Minibinder mutants against a DUF2529 protein from Cytobacillus kochii

The binder covered a patch of the Cytobacillus kochii DUF2529 domain-containing protein made up of one face of a helix, neighbouring loops and strands, and the C-terminal tyrosine. The patch mixed nonpolar side chains with charged ones. All structures and binding outcomes here came from computation, and none was measured in an assay.

Target sequence: MLKIFSTQLFGLFKKWQDSHEESIEDAARILAQASVGEGHIYIYGKQEMQAVGIEATEGVDALANAKVWDSSASFDDISASDRFLIITRESDDKEALLLAQHLSNQFIPFATISALPSDNTEQLASYSDVHFDLQLKQGLVPNESGKRVGYPSAIGALFIYHGIKFTLDEILADY

Starting binder, 71 residues: MSEEEKKRIMQLANEAFSRKLALPRRGGKSEAVRELDDQLFDIYRGPRTEEELEAARAVLERSPEILEAAQ

Each mutant was made from the working design, the best one up to that point, and compared with it.

For F41Y with R45F, predicted binding to the target was much lower. In helix 3, binder Phe41 had rested against target Arg29, Ala32, Gln33, Val36, Ile171 and Tyr175, with binder Arg45 against Val36 and Tyr175. The mutant could not be placed reliably. The added hydroxyl may have crowded a snug site, but either change could have been responsible.

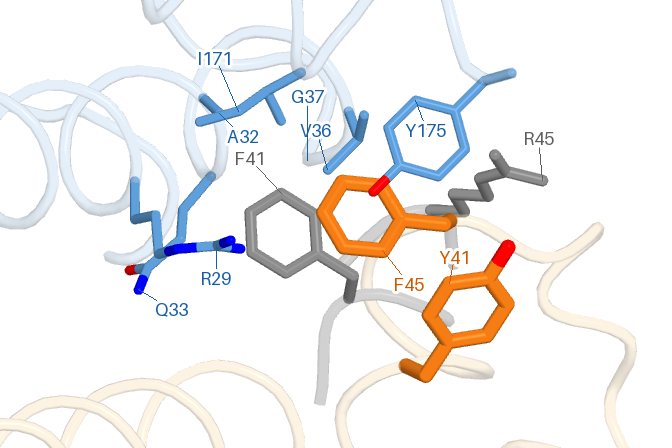
F41Y and R45F near target Gln33, Val36 and Tyr175, with old side chains gray, new ones orange and target residues blue. These views use one predicted model apiece and draw its polar contacts as dashes; the text counts only contacts that most of the models share.

R25Y gave a predicted loss of affinity. Arg25, in binder helix 2, had formed a salt bridge with target Glu22. Tyrosine still touched the glutamate but could not pair with its charge, which probably explained the loss.

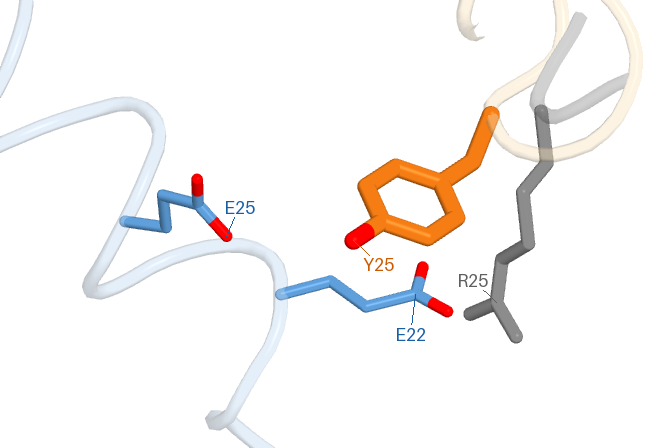
R25Y with target Glu22 and Glu25.

The L21F mutant was expected to bind more weakly than the working design. Leu21, in binder helix 1, lay against target Asp26, Ile30 and Asp129. Phenylalanine kept these neighbours and reached Val130, but binder Arg25 no longer nestled against target Glu22. The larger ring may have nudged the binder aside.

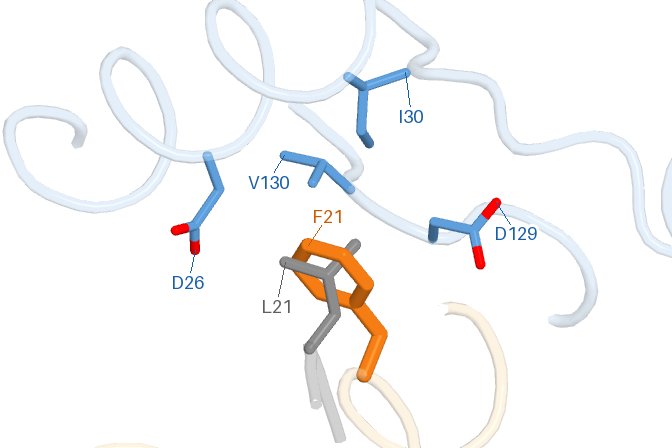
L21F among target Asp26, Ile30, Asp129 and Val130.

For E15N with R45Q, modelled binding fell sharply, and the binder's position became uncertain. Binder Glu15 had touched target Phe107, while Arg45 had covered target Val36 and Tyr175. Both replacements were shorter and may have fallen short of those surfaces, though their effects could not be separated.

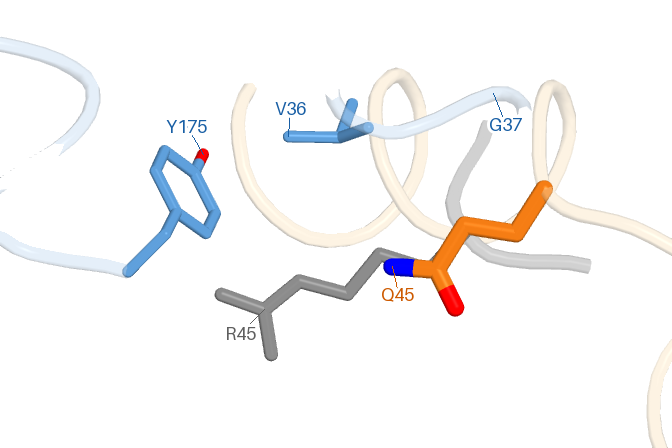
R45Q near target Val36, Gly37 and Tyr175.

N14W brought a large predicted loss of affinity. Asn14, in binder helix 1, had hydrogen bonded to target Arg83 and the backbone of Ala80 and Phe107, while lying against Phe107 and Pro109. Tryptophan left no dependable binding mode, presumably because its bulky ring could not reproduce the small amide's bonds.

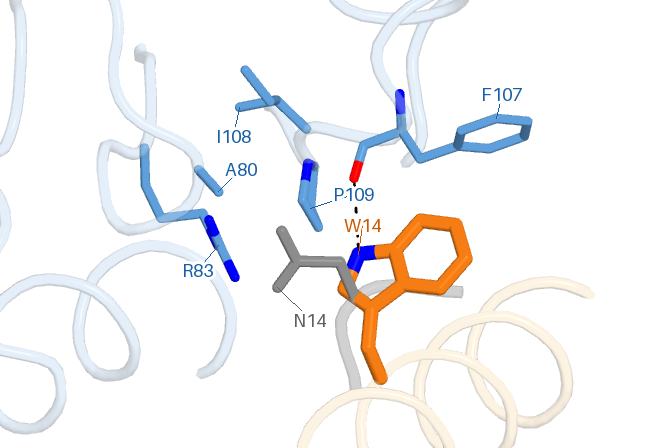
N14W with target Ala80, Arg83, Phe107 and Pro109.

For F41S, expected binding was far weaker than the working design's, with no trustworthy placement. Serine is small and polar, so it probably left bare the surface around target Ala32, Val36 and Tyr175 that the binder's ring had covered.

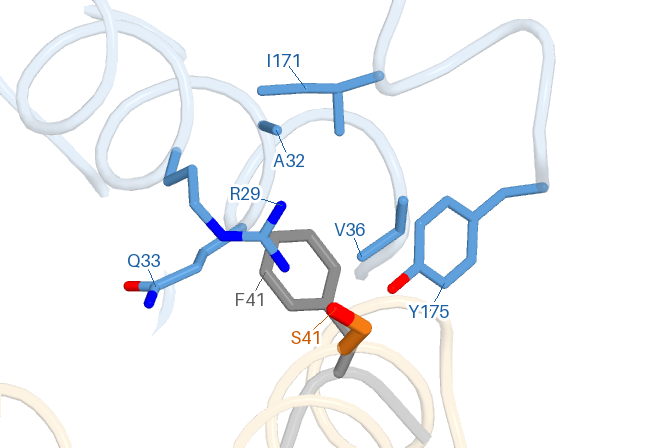
F41S overlaid on the earlier design's pose, near target Ala32, Gln33, Val36 and Tyr175.

With F17H and D37Y, predicted binding was much lower. Binder Phe17 in helix 1 had sat among target Arg29, Ile30, Gln33 and Pro109, and binder Asp37 in helix 3 had formed a salt bridge with Arg29. The pair made one ring more polar and removed a complementary charge, and either could explain why the complex became uncertain.

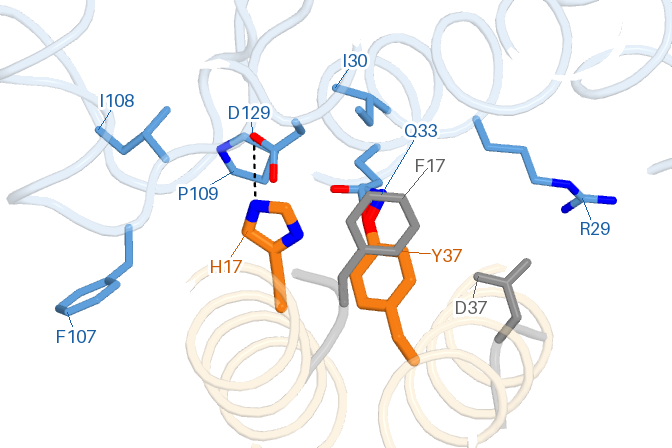
F17H and D37Y near target Arg29, Ile30, Gln33 and Pro109.

Q11T with D37E gave a predicted gain in affinity and became the working design. Binder position 11 only grazed target Ala80 before and after, and Glu37 kept the salt bridge to target Arg29. Binder Lys20 was no longer close to that arginine, which may have eased repulsion between positive charges. Neither change was tested alone.

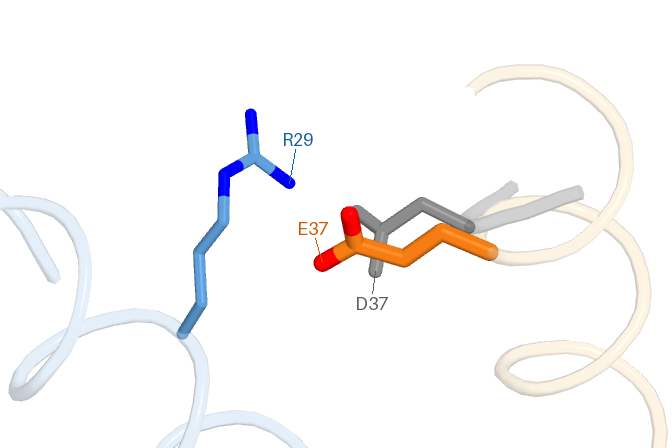
D37E with target Arg29.

The F41V mutant was expected to bind far more weakly, and it could not be positioned with confidence. Binder Phe41 had still covered target Ala32, Gln33, Val36 and Tyr175. Valine is nonpolar but short, so the site appeared to need the ring's size as well as its hydrophobicity.

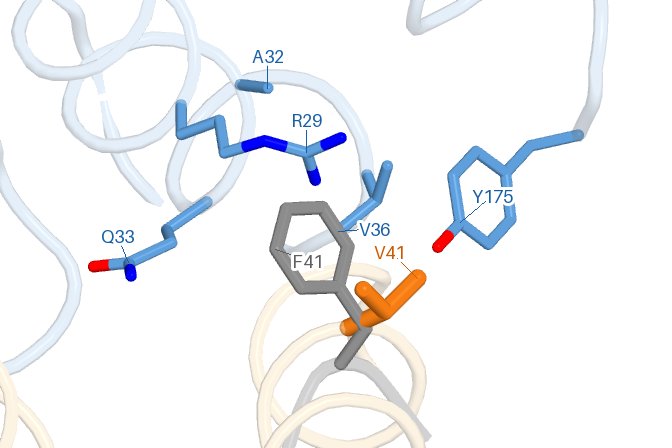
F41V overlaid on the earlier design's pose, near target Ala32, Gln33, Val36 and Tyr175.

For Y44W, predicted binding was much higher, and the change was kept. Both rings, in binder helix 3, lay against target Gln33, while binder Leu21 lost touch with target Ile30. The broader indole may have covered the glutamine better, but the contacts alone did not explain so large a gain.

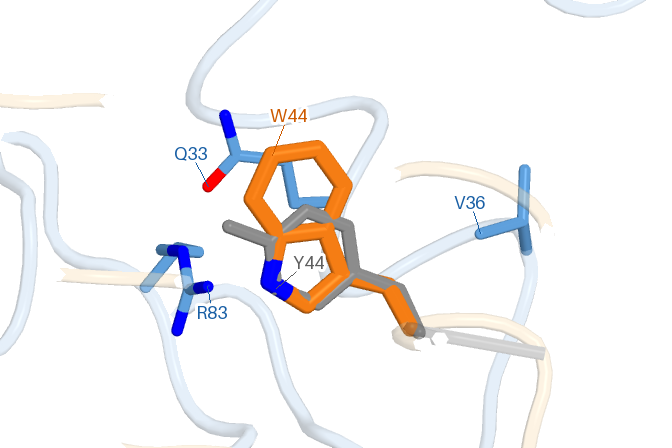
Y44W near target Gln33, Val36 and Arg83.

N14E led to a large predicted drop in affinity and an unresolved binding mode. Glutamate might have seemed a match for target Arg83, but it is longer than the binder's asparagine and has no side-chain hydrogen bond donor. It probably could not satisfy the backbone of target Ala80 and Phe107.

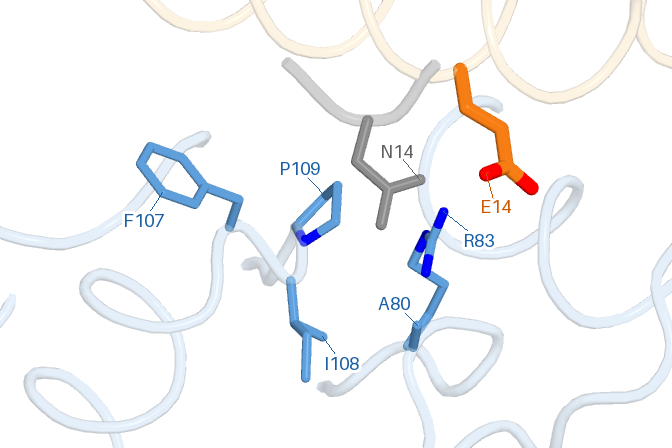
N14E with target Ala80, Arg83, Phe107 and Pro109.

For N14L, expected binding was far below the working design's, again without a reliable placement. Leucine is close to asparagine in size but its side chain cannot hydrogen bond, which suggested that filling the space beside target Arg83 and Pro109 was not enough.

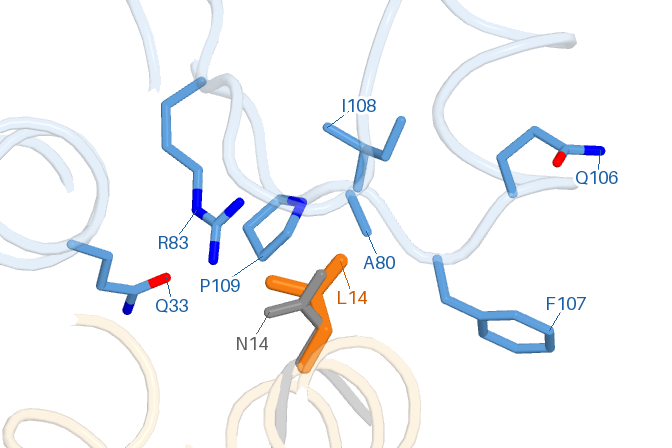
N14L overlaid on the earlier design's pose, near target Ala80, Arg83, Phe107 and Pro109.

With E15L and S18R, modelled binding was much lower and the complex was poorly defined. In binder helix 1, Glu15 had touched target Phe107 and Ser18 had hydrogen bonded to target Asp129. Arginine complements aspartate in charge but may have been too long here, although the leucine could also have contributed.

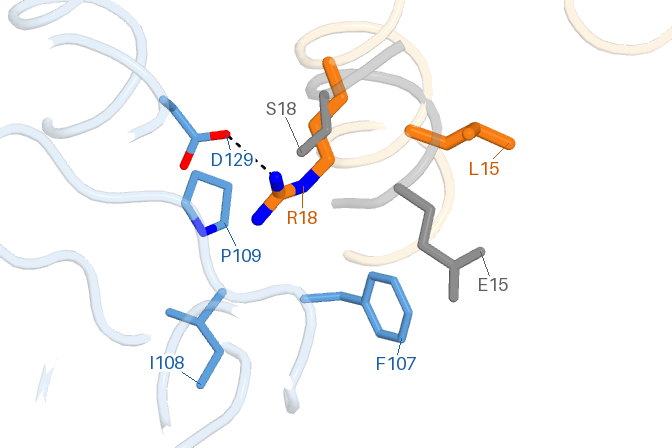
S18R and E15L near target Phe107, Pro109 and Asp129.

N14W with E15L produced a large predicted loss of affinity, with no settled position on the target. The changes replaced the binder's hydrogen bonding asparagine and its neighbour against target Phe107. N14W alone had been very damaging earlier, so this said little about E15L.

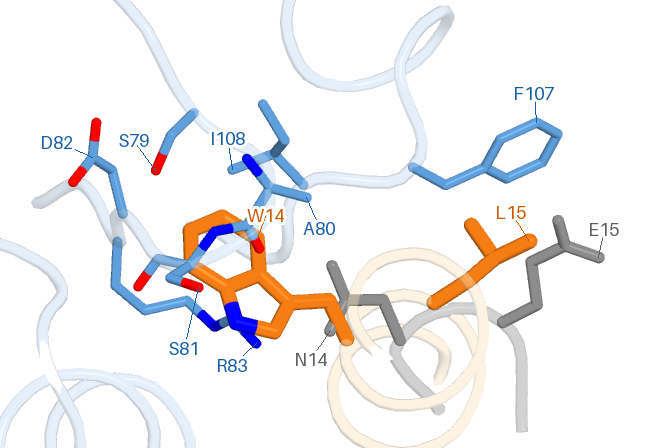
N14W and E15L overlaid on the earlier design's pose, near target Ala80, Arg83 and Phe107.

The E3P and E15M mutant was expected to bind more strongly, and it became the working design. Binder position 3 had no lasting target contact either way. Met15 lay against target Phe107 as glutamate had, while a salt bridge from binder Arg48 to target Glu38 disappeared. Methionine plausibly suited the aromatic ring better, but the gain belonged to the pair.

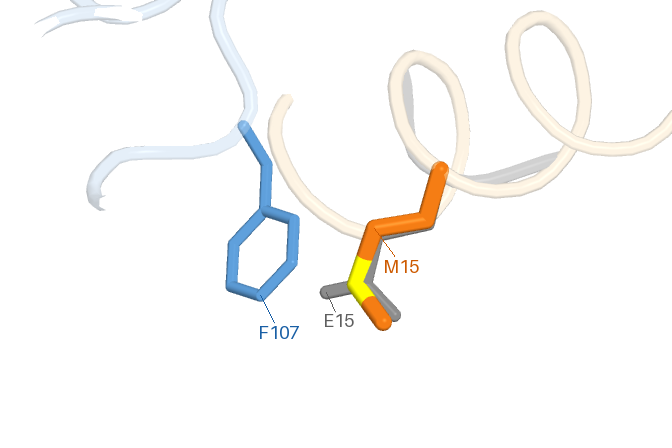
E15M with target Phe107.

For N14T with K29T, predicted binding was much lower. Binder Thr14 still hydrogen bonded to target Arg83 and touched Pro109, but lost the bonds to the Ala80 and Phe107 backbone. In binder helix 2, Thr29 gave up lysine's faint contact with target Glu22. Binder Arg25 gained a salt bridge to target Asp26, while binder Lys6 and Ser18 lost their links to target Glu38 and Asp129. The missing backbone bonds were a likely cause, consistent with the other position 14 mutants, though K29T was not separated out.

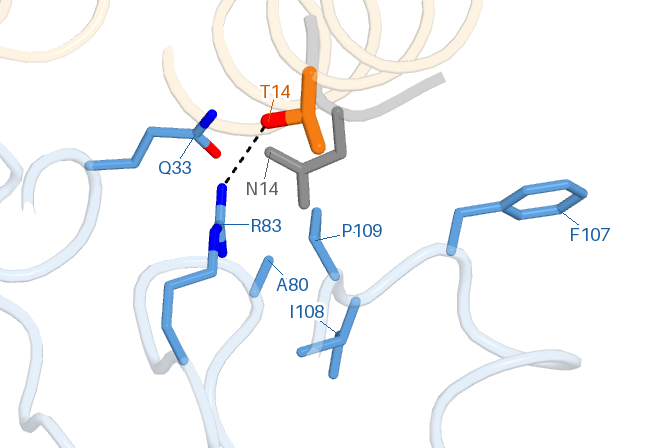
N14T with target Ala80, Arg83, Phe107 and Pro109.

N14L, repeated on the updated working design, again meant a large predicted loss of affinity and an uncertain placement. Pro3 and Met15 in the binder evidently did not make up for losing the hydrogen bonds to target Ala80, Arg83 and Phe107.

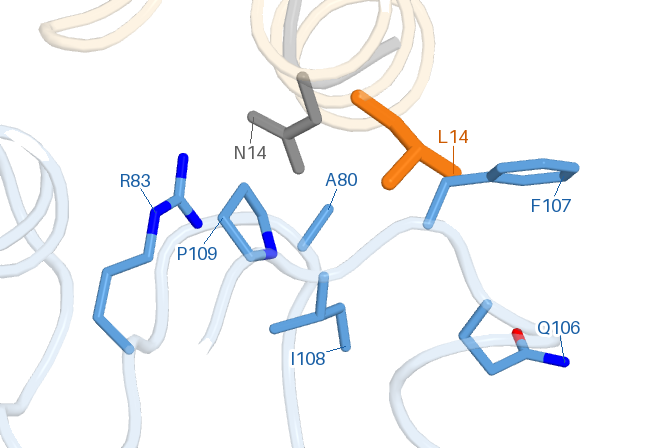
N14L overlaid on the earlier design's pose, beside target Ala80, Arg83 and Phe107.

The best design overall carried E3P, Q11T, E15M, D37E and Y44W. It had a confidently modelled interface and was predicted to bind far better than the starting binder.

Final sequence: MSPEEKKRIMTLANMAFSRKLALPRRGGKSEAVRELEDQLFDIWRGPRTEEELEAARAVLERSPEILEAAQ

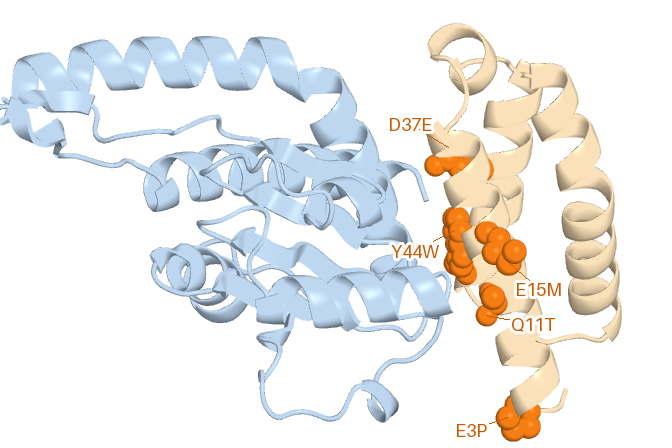
The final complex, with the target pale blue, the binder pale orange and side chains that differ from the start as orange spheres.

The predictions favored two anchors on the binder. One was Asn14, a small amide bonding to target Arg83 and the backbone of Ala80 and Phe107. Bulky, acidic and nonpolar replacements all fared badly. The other was Phe41, a large nonpolar ring over target Ala32, Gln33, Val36 and Tyr175, where small side chains were strongly disfavored.

Around these, the predictions favored tryptophan at binder position 44 against target Gln33, leucine over phenylalanine at 21, and arginine at 25 opposite target Glu22. Evidence from paired changes was less direct, but supported an acid at binder position 37 facing target Arg29, Phe17 beside target Ile30 and Pro109, a small hydrogen bonding Ser18 at target Asp129, and Thr11 and Met15 against target Phe107. The main things to avoid were removing the backbone hydrogen bonds, shrinking the aromatic anchor and giving up a salt bridge for an uncharged ring.